Nanobody variants against a bacterial GIY-YIG domain-containing protein

The target was a GIY-YIG domain-containing protein from bacteria.

Target sequence: MELSYVYILRCSDGTYYTGVASNLEKRLVDHQMGEDPKSYTAKRRPVELVWYSEFSDITIAISKEKQIKNWSKFKKEALIAGRYSDLPNLAKKKFN

Starting nanobody, numbered sequentially like the target: QVQLQESGGGLVQAGGSLRLSCTTSGFTRSTYIMSWFRQAPGEEREFVGEIIILSGRARYADSVKGRFTISRDNAKNTFYLQMNSLKTEDTAVYYCARSRSYGGGYSESDYDPWGQGTQVTVSS

Predicted structure:
């Protein structure tokens, strides 16, 4: 089963971008290179990867990405600091 | 099978420096976060610091900030812990580990694999 990553980037203006990807390394290169020059992150480079979590179930990853995307800046910062670490860790423990 | 191996531990006098290495093997996927932990006798493992391989961002425990630096080689298969201004309380077995996630509040179950450890002894 293919692994998925939910991630948070800190943008140059101090805002956060939440995304989901199957290949986090490539996705980060795309963000830094501005592969879509009109995208949110391309206009706010450099970006910094400040949080991610690995999932074995893409449906759970997508649901989590949607949840985090709607969080306030304060909640995202709490997640980055580890104060919201009660996620089900099932995806992190399974490698197939 | 992914494996981590620490090296470079040894005996050093207080005030001295030592560089530890963590070599990765069997990685068929990108490694995104590498961490250093240490464990003194009778203590729980203590977070030392971590680096996001893809960005080079590193962070450190307050007890080592300003004295320790984490870095990587260009091939991303070896990671280093440079330890300067060593103190006797830095004496511990040092472990590297691969993290599945970045941020504070980690449990040991969030790291897989772990290295076998390398002993650092700082004498007064």
């Amino acid at each position: 089963m293919e692994l998925s990553y939910v991630y948070i980037l800190r943008c140059s203006d101090g805002t956060y971008y939440t995304g989901v990807a199957s290949n986090l390394e490539k996705r980060l290169v795309d963000h830094q290179m501005g592969e879509d020059p009109k995208s949110y992150t391309a206009k706010r480079r450099p970006v910094e990867l400040v949080w991610y979590s690995e999932f074995s179930d893409i449906t759970i990853a997508i649901s989590k990405e949607k949840q985090i995307k709607n969080w306030s800046k304060f909640k995202k910062e709490a997640l980055i600091a580890g104060r919201y670490s009660d996620l089900p860790n099932l995806a992190k423990k399974k490698f197939n | 099978q992914v494996q981590l191996q620490e090296s470079g531990g040894g005996l050093v006098q207080a005030g001295g420096s030592l560089r530890l290495s963590c070599t990765t093997s069997g990685f068929t996927r990108s490694t995104y976060i590498m961490s250093w932990f240490r464990q003194a006798p009778g203590e729980e493992r203590e977070f030392v610091g971590e680096i996001i391989i893809l960005s080079g961002r590193a962070r450190y425990a307050d007890s080592v900030k300003g004295r320790f630096t984490i870095s990587r080689d260009n091939a991303k298969n070896t990671f280093y812990l440079q330890m300067n201004s060593l103190k006797t309380e830095d004496t511990a077995v040092y472990y590297c580990a691969r993290s599945r996630s970045y941020g504070g509040g980690y449990s040991e179950s969030d790291y897989d694999p772990w290295g076998q450890g390398t002993q650092v002894t700082v004498s007064s």

All structures and outcomes here came from computed predictions, with no affinity measured.

Trial 1 changed the binder's threonine 31 to valine and isoleucine 53 to arginine, and predicted binding was essentially unchanged. In CDR1, Val31 lay against target Tyr5, Leu24 and Tyr52, where threonine had made no lasting contact. Neither residue at CDR2 position 53 engaged the target. The pose shifted, and binder Arg98 lost its salt bridge to target Glu54, possibly offsetting the new packing. The starting design was retained.

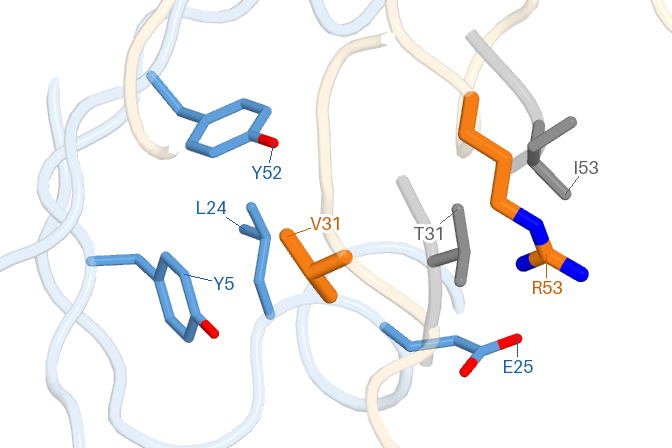
Threonine 31 to valine and isoleucine 53 to arginine, with old side chains gray, new ones orange, and target Tyr5, Leu24 and Tyr52 blue. These views use one predicted model apiece and draw its polar contacts as dashes; a bond that most other predictions lack is treated as absent in the text.

Trial 2, tyrosine 32 to leucine with tyrosine 102 to tryptophan, scored below the starting design. Binder Tyr32 in CDR1 had grazed target Tyr52, and Tyr102 in CDR3 had rested against target Trp51. The variant could not be placed reliably, and neither mutation could be singled out.

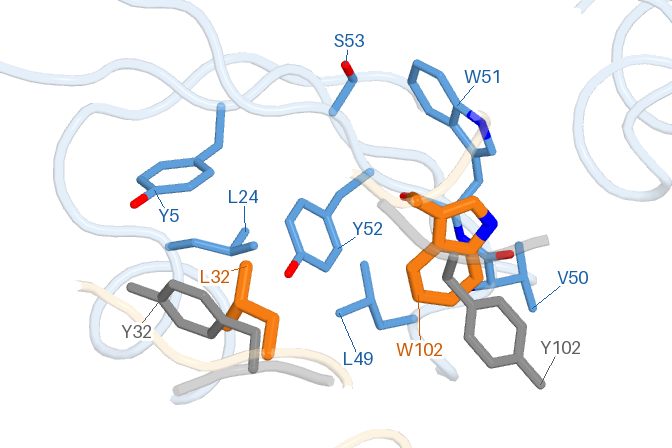
Tyrosine 32 to leucine and tyrosine 102 to tryptophan, overlaid on the earlier pose, with target Trp51 and Tyr52.

Trial 3 changed only tyrosine 32 to glycine and was computed to be unfavorable. No dependable pose emerged. Since the ring had hardly reached target Tyr52, it may have mattered more for supporting CDR1, which a flexible glycine would do poorly.

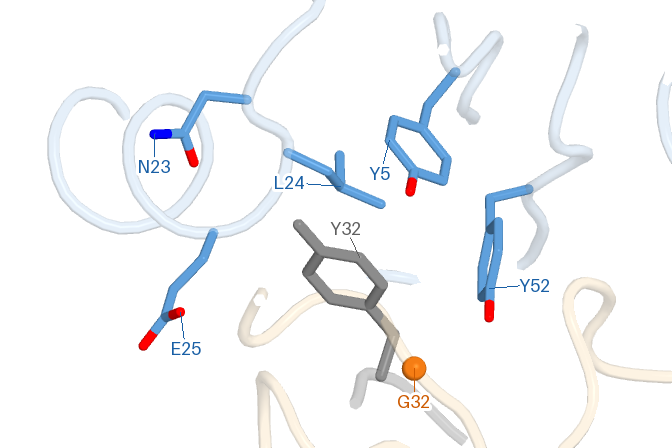
Tyrosine 32 to glycine, overlaid on the earlier pose, with target Tyr5, Leu24 and Tyr52.

Trial 4 combined isoleucine 52 to phenylalanine with tyrosine 102 to valine, and predicted binding was reduced. Binder Ile52 in CDR2 had sat against target Leu49, and binder Tyr102 against target Trp51. Phenylalanine may have crowded its site, but with two mutations and an uncertain pose the cause stayed open.

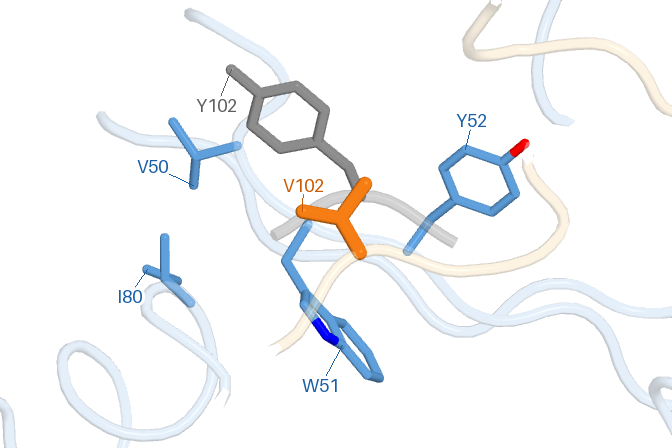
Tyrosine 102 to valine, overlaid on the earlier pose, with target Val50, Trp51 and Tyr52.

Trial 5, aspartate 110 to glutamine, scored about level with the starting design and was not kept. This CDR3 position made no consistent target contact with either side chain. The pose moved and the salt bridge from binder Arg98 to target Glu54 disappeared, suggesting that this pairing was dispensable.

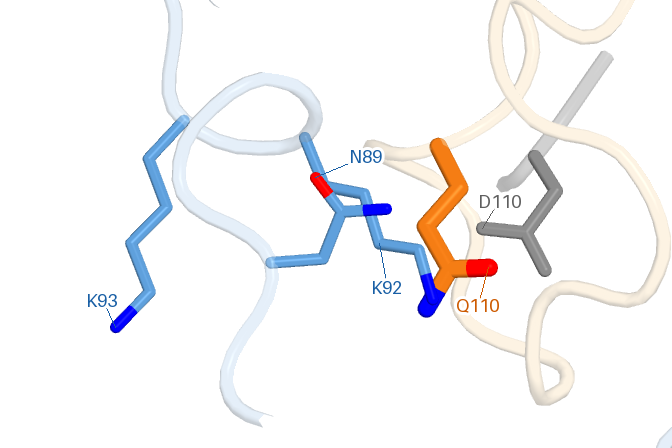
Aspartate 110 to glutamine, with target Asn89, Lys92 and Lys93.

Trial 6 changed arginine 57 to tyrosine and was computed to be roughly neutral. In CDR2, Arg57 had paired with target Glu48 and touched Val50, but lay near the target's like-charged Arg10. Tyrosine exchanged both the attraction and the repulsion for packing against target Glu48, Val50 and Ile80, apparently an even trade. It was not carried forward.

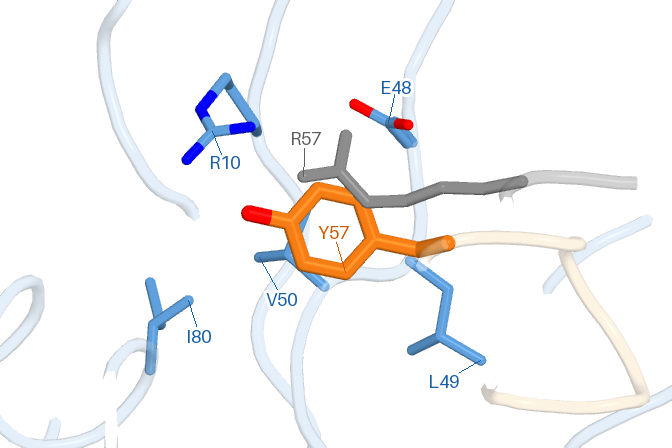
Arginine 57 to tyrosine, with target Arg10, Glu48, Val50 and Ile80.

Trial 7, arginine 29 to valine with arginine 100 to tyrosine, was inferior by the score. Binder Arg29 in CDR1 had no regular partner, whereas Arg100 in CDR3 had formed a salt bridge with target Glu54 and leaned on target Phe95. Removing positive charge near that glutamate may have hurt, though there was no reliable pose to confirm it.

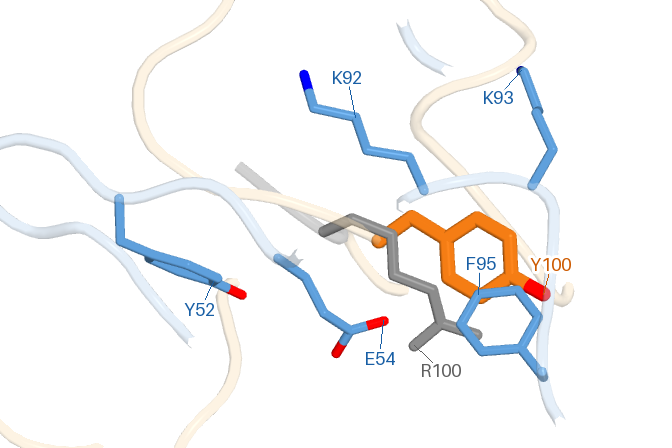
Arginine 100 to tyrosine, overlaid on the earlier pose, with target Glu54 and Phe95.

Trial 8 paired threonine 31 to proline with tyrosine 32 to leucine and was expected to reduce affinity. The original residues had made little target contact, yet the variant's placement became uncertain. Proline restricts the backbone and leucine lacks the aromatic ring, so either could have altered the shape of CDR1.

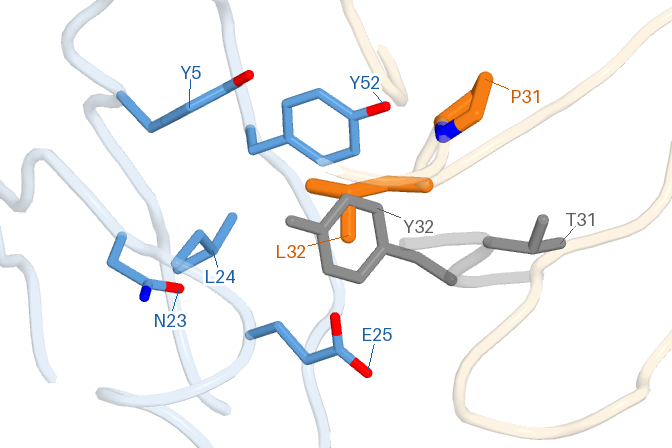
Threonine 31 to proline and tyrosine 32 to leucine, with target Tyr5, Leu24 and Tyr52.

Trial 9, serine 99 to phenylalanine with tyrosine 102 to histidine, scored below the starting design. It added bulk at a CDR3 position without a stable target contact and replaced the ring that had met target Trp51. The complex was too uncertain to show which mattered.

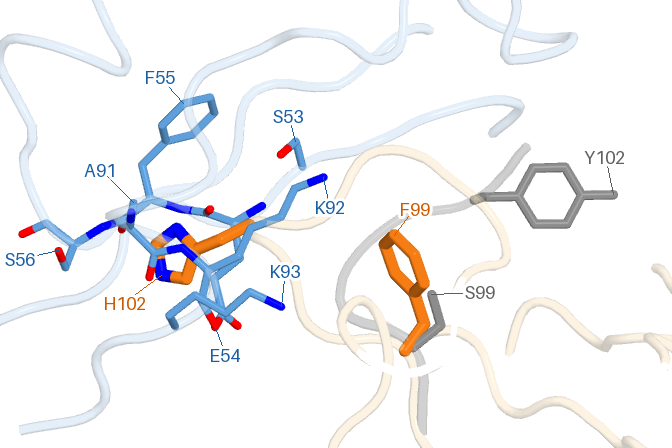
Serine 99 to phenylalanine and tyrosine 102 to histidine, overlaid on the earlier pose, with target Ser53, Glu54 and Lys93.

Trial 10 changed isoleucine 53 to arginine and arginine 57 to valine, and predicted binding was improved. Binder Arg53 found no lasting partner, while Val57 fitted against target Glu48 and Val50 without bringing a positive charge near target Arg10. In the shifted pose, binder Arg29 replaced Arg98 in pairing with target Glu54, binder Thr31 met target Leu24, and binder Ser101 hydrogen bonded to target Ser53. Relief of repulsion was probably not the whole explanation, because tyrosine had also removed that charge without benefit. Both mutations entered the best design so far.

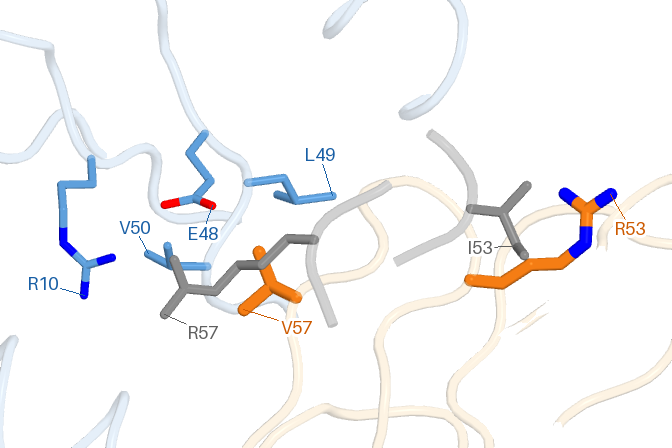
Isoleucine 53 to arginine and arginine 57 to valine, with target Arg10, Glu48 and Val50.

Trial 11, tyrosine 102 to valine alone, was superior by the score and was carried forward. Tyrosine had lain against target Val50 and Trp51, with backbone hydrogen bonds to target Trp51 and Tyr52. Valine contacted both aromatic residues and kept the backbone-to-backbone bond with Tyr52, while binder Tyr111 gained contact with target Lys93. Valine favors an extended backbone, which may have suited pairing with this target strand. The loss in trial 4 therefore probably reflected binder Phe52 or the earlier background.

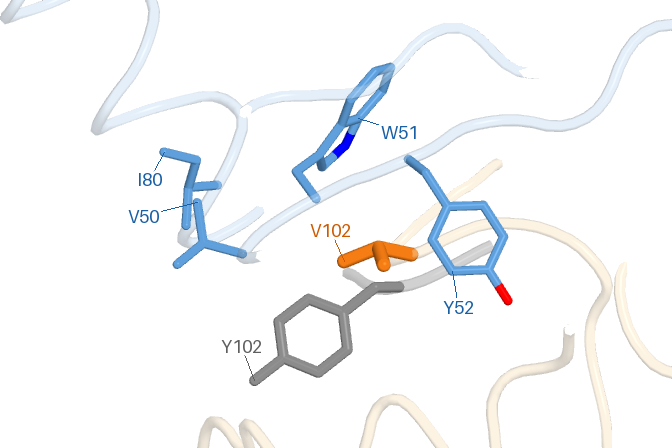
Tyrosine 102 to valine, with target Val50, Trp51 and Tyr52.

Trial 12 combined leucine 54 to asparagine with tyrosine 106 to glycine and scored below the best design so far. Leu54 in CDR2 had covered target Leu24, Glu25, Leu28 and Leu49, whereas polar asparagine only skimmed Leu49. In CDR3, glycine gave up faint contacts with target Lys93 and Leu90, and the pose shifted. Lost hydrophobic packing was a plausible cause, although the mutations were not separated.

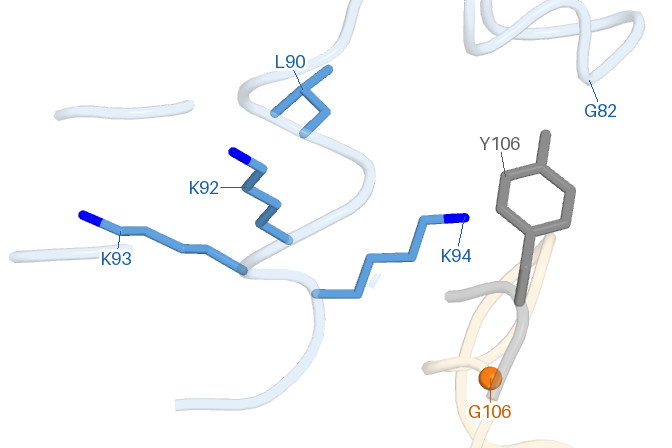
Tyrosine 106 to glycine, with target Leu90 and Lys93.

Trial 13, threonine 31 to methionine with tyrosine 32 to valine, was computed to be strongly unfavorable. Binder Thr31 had rested against target Tyr5 and Tyr52, and the backbone of binder Tyr32 had hydrogen bonded to the latter. No trustworthy pose remained. Every variant replacing Tyr32 had fared poorly, consistent with a structural role, though the long methionine could have contributed.

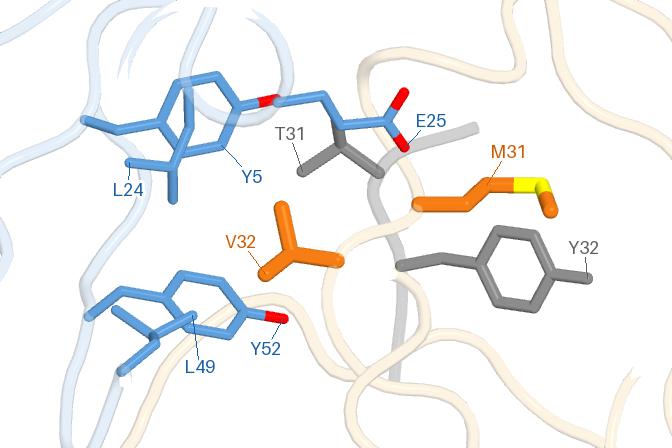
Threonine 31 to methionine and tyrosine 32 to valine, with target Tyr5, Leu24 and Tyr52.

Trial 14 changed serine 35 to glutamine and glycine 103 to arginine, and predicted binding was greatly reduced. CDR1 position 35 had no regular target contact before or after, and CDR3 position 103 traded a marginal contact with target Lys93 for one with Ser56. The pose shifted, breaking hydrogen bonds from binder Ser101 to the target Glu54 backbone and from binder Tyr111 to target Lys93. Either larger side chain might have displaced CDR3.

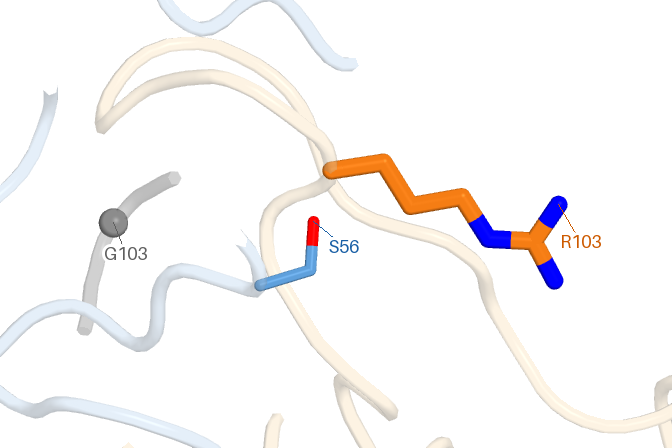
Glycine 103 to arginine, with the old binder overlaid on the new pose and target Ser56 shown.

Trial 15, isoleucine 33 to leucine, was inferior by the score. Both side chains reached from CDR1 to target Tyr52. The backbone of binder Arg100 gained a hydrogen bond to that tyrosine, while binder Tyr111 lost its packing against target Lys93. These contacts did not clearly explain the result, though branching close to the backbone may have been preferred at position 33.

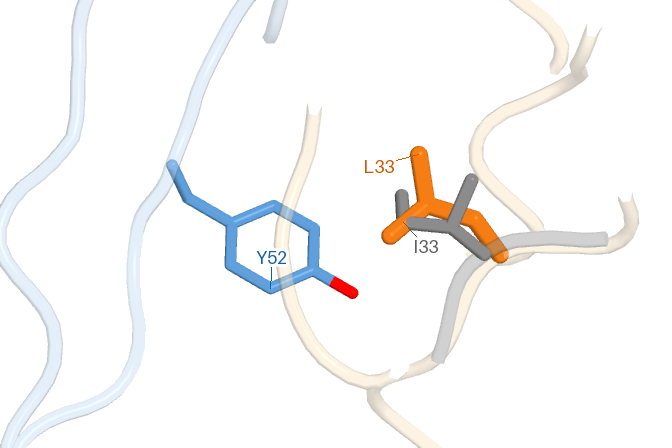
Isoleucine 33 to leucine, with target Tyr52.

Trial 16 paired arginine 59 to isoleucine with glycine 103 to aspartate and was expected to reduce affinity sharply. Arg59 in CDR2 had touched target Ala81 and hydrogen bonded to its backbone, despite lying near the target's positive Lys93. An isoleucine side chain cannot make that bond, and aspartate may have cost CDR3 the flexibility of glycine. Without a reliable pose, both explanations remained tentative.

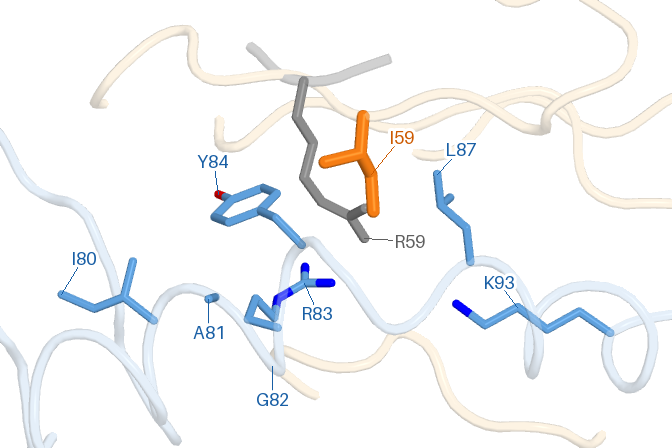
Arginine 59 to isoleucine, with target Ala81 and Lys93.

Trial 17, threonine 31 to valine with isoleucine 33 to threonine, scored above the best design so far and replaced it. Val31 added target Leu24 to the existing contacts with Tyr5 and Tyr52, as suits a nonpolar side chain. Where Ile33 had simply rested against target Tyr52, Thr33 hydrogen bonded to it through both backbone and side chain, while preserving the branched shape. The binder's Arg100 backbone also bonded to that tyrosine, and binder Tyr111 let go of target Lys93. Val31 had brought no gain as part of trial 1, hinting at a role for Thr33, but neither was tested alone.

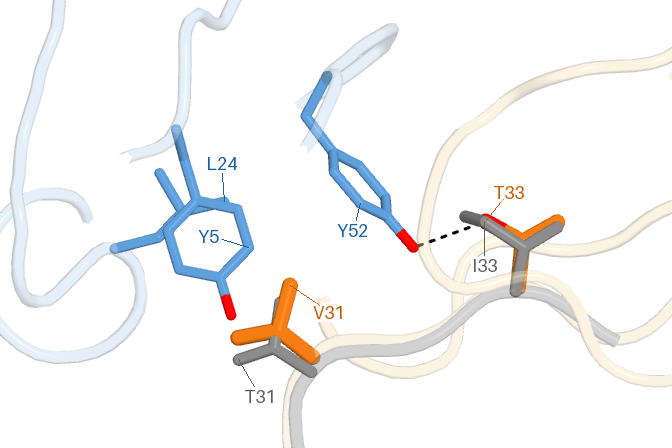
Threonine 31 to valine and isoleucine 33 to threonine, with target Tyr5, Leu24 and Tyr52.

Trial 18 changed arginine 29 to glutamate and leucine 54 to histidine and was computed to be unfavorable. The charge reversal removed the salt bridge to target Glu54. Histidine met only target Leu28, where leucine had covered Leu24, Glu25 and Leu49. The pose moved, and binder Tyr32 and Arg100 lost their backbone hydrogen bonds to target Tyr52. Either mutation could have been responsible.

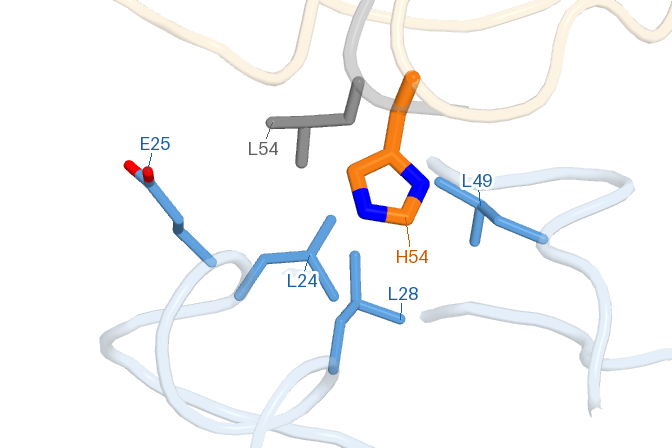
Leucine 54 to histidine, with target Leu24, Glu25, Leu28 and Leu49.

Trial 19, arginine 100 to histidine with glycine 104 to phenylalanine, left predicted binding about the same and was not kept. In CDR3, His100 stayed against target Glu54 but lacked arginine's backbone bond to target Tyr52. Phe104 brushed target Leu79 and Tyr84, where glycine had no lasting contact. Both positions seemed tolerant, unless opposing effects cancelled.

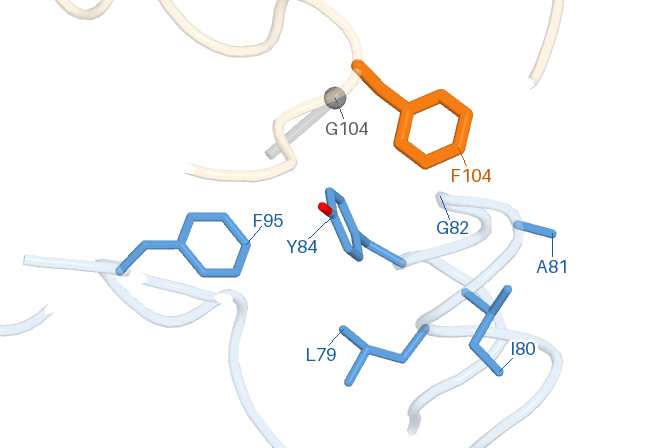
Glycine 104 to phenylalanine, with target Leu79 and Tyr84.

The best design overall came from trial 17 and carried Val31, Thr33, Arg53, Val57 and Val102. It scored far above the starting design, with a confidently predicted interface.

Final sequence: QVQLQESGGGLVQAGGSLRLSCTTSGFTRSVYTMSWFRQAPGEEREFVGEIIRLSGVARYADSVKGRFTISRDNAKNTFYLQMNSLKTEDTAVYYCARSRSVGGGYSESDYDPWGQGTQVTVSS

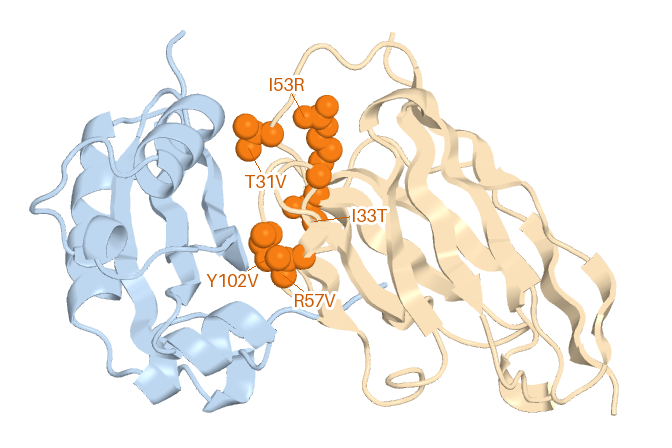
The whole final complex, with the target pale blue, the binder pale orange and side chains differing from the start as orange spheres.

The predictions favored a binder built around target Tyr52 and its strand. Compact, branched binder residues served well: Val31 against target Tyr5, Leu24 and Tyr52, Thr33 offering a hydroxyl to that last tyrosine, Val102 pairing with its backbone, and uncharged Val57 over target Glu48 and Val50. The binder's aliphatic Ile52 and Leu54 covered the patch around target Leu49. Polar contacts completed the interface, with binder Arg29 meeting target Glu54, and binder Ser30, Ser55 and Ser101 bonding to target Glu25, Leu49 and Ser53, respectively.

The predictions disfavored replacing binder Tyr32 or placing leucine at 33. On the weaker evidence of paired mutations, they also argued against an aromatic residue at binder position 52, polar residues at 54, a negative charge at 29, and the loss of Arg59 or Gly103.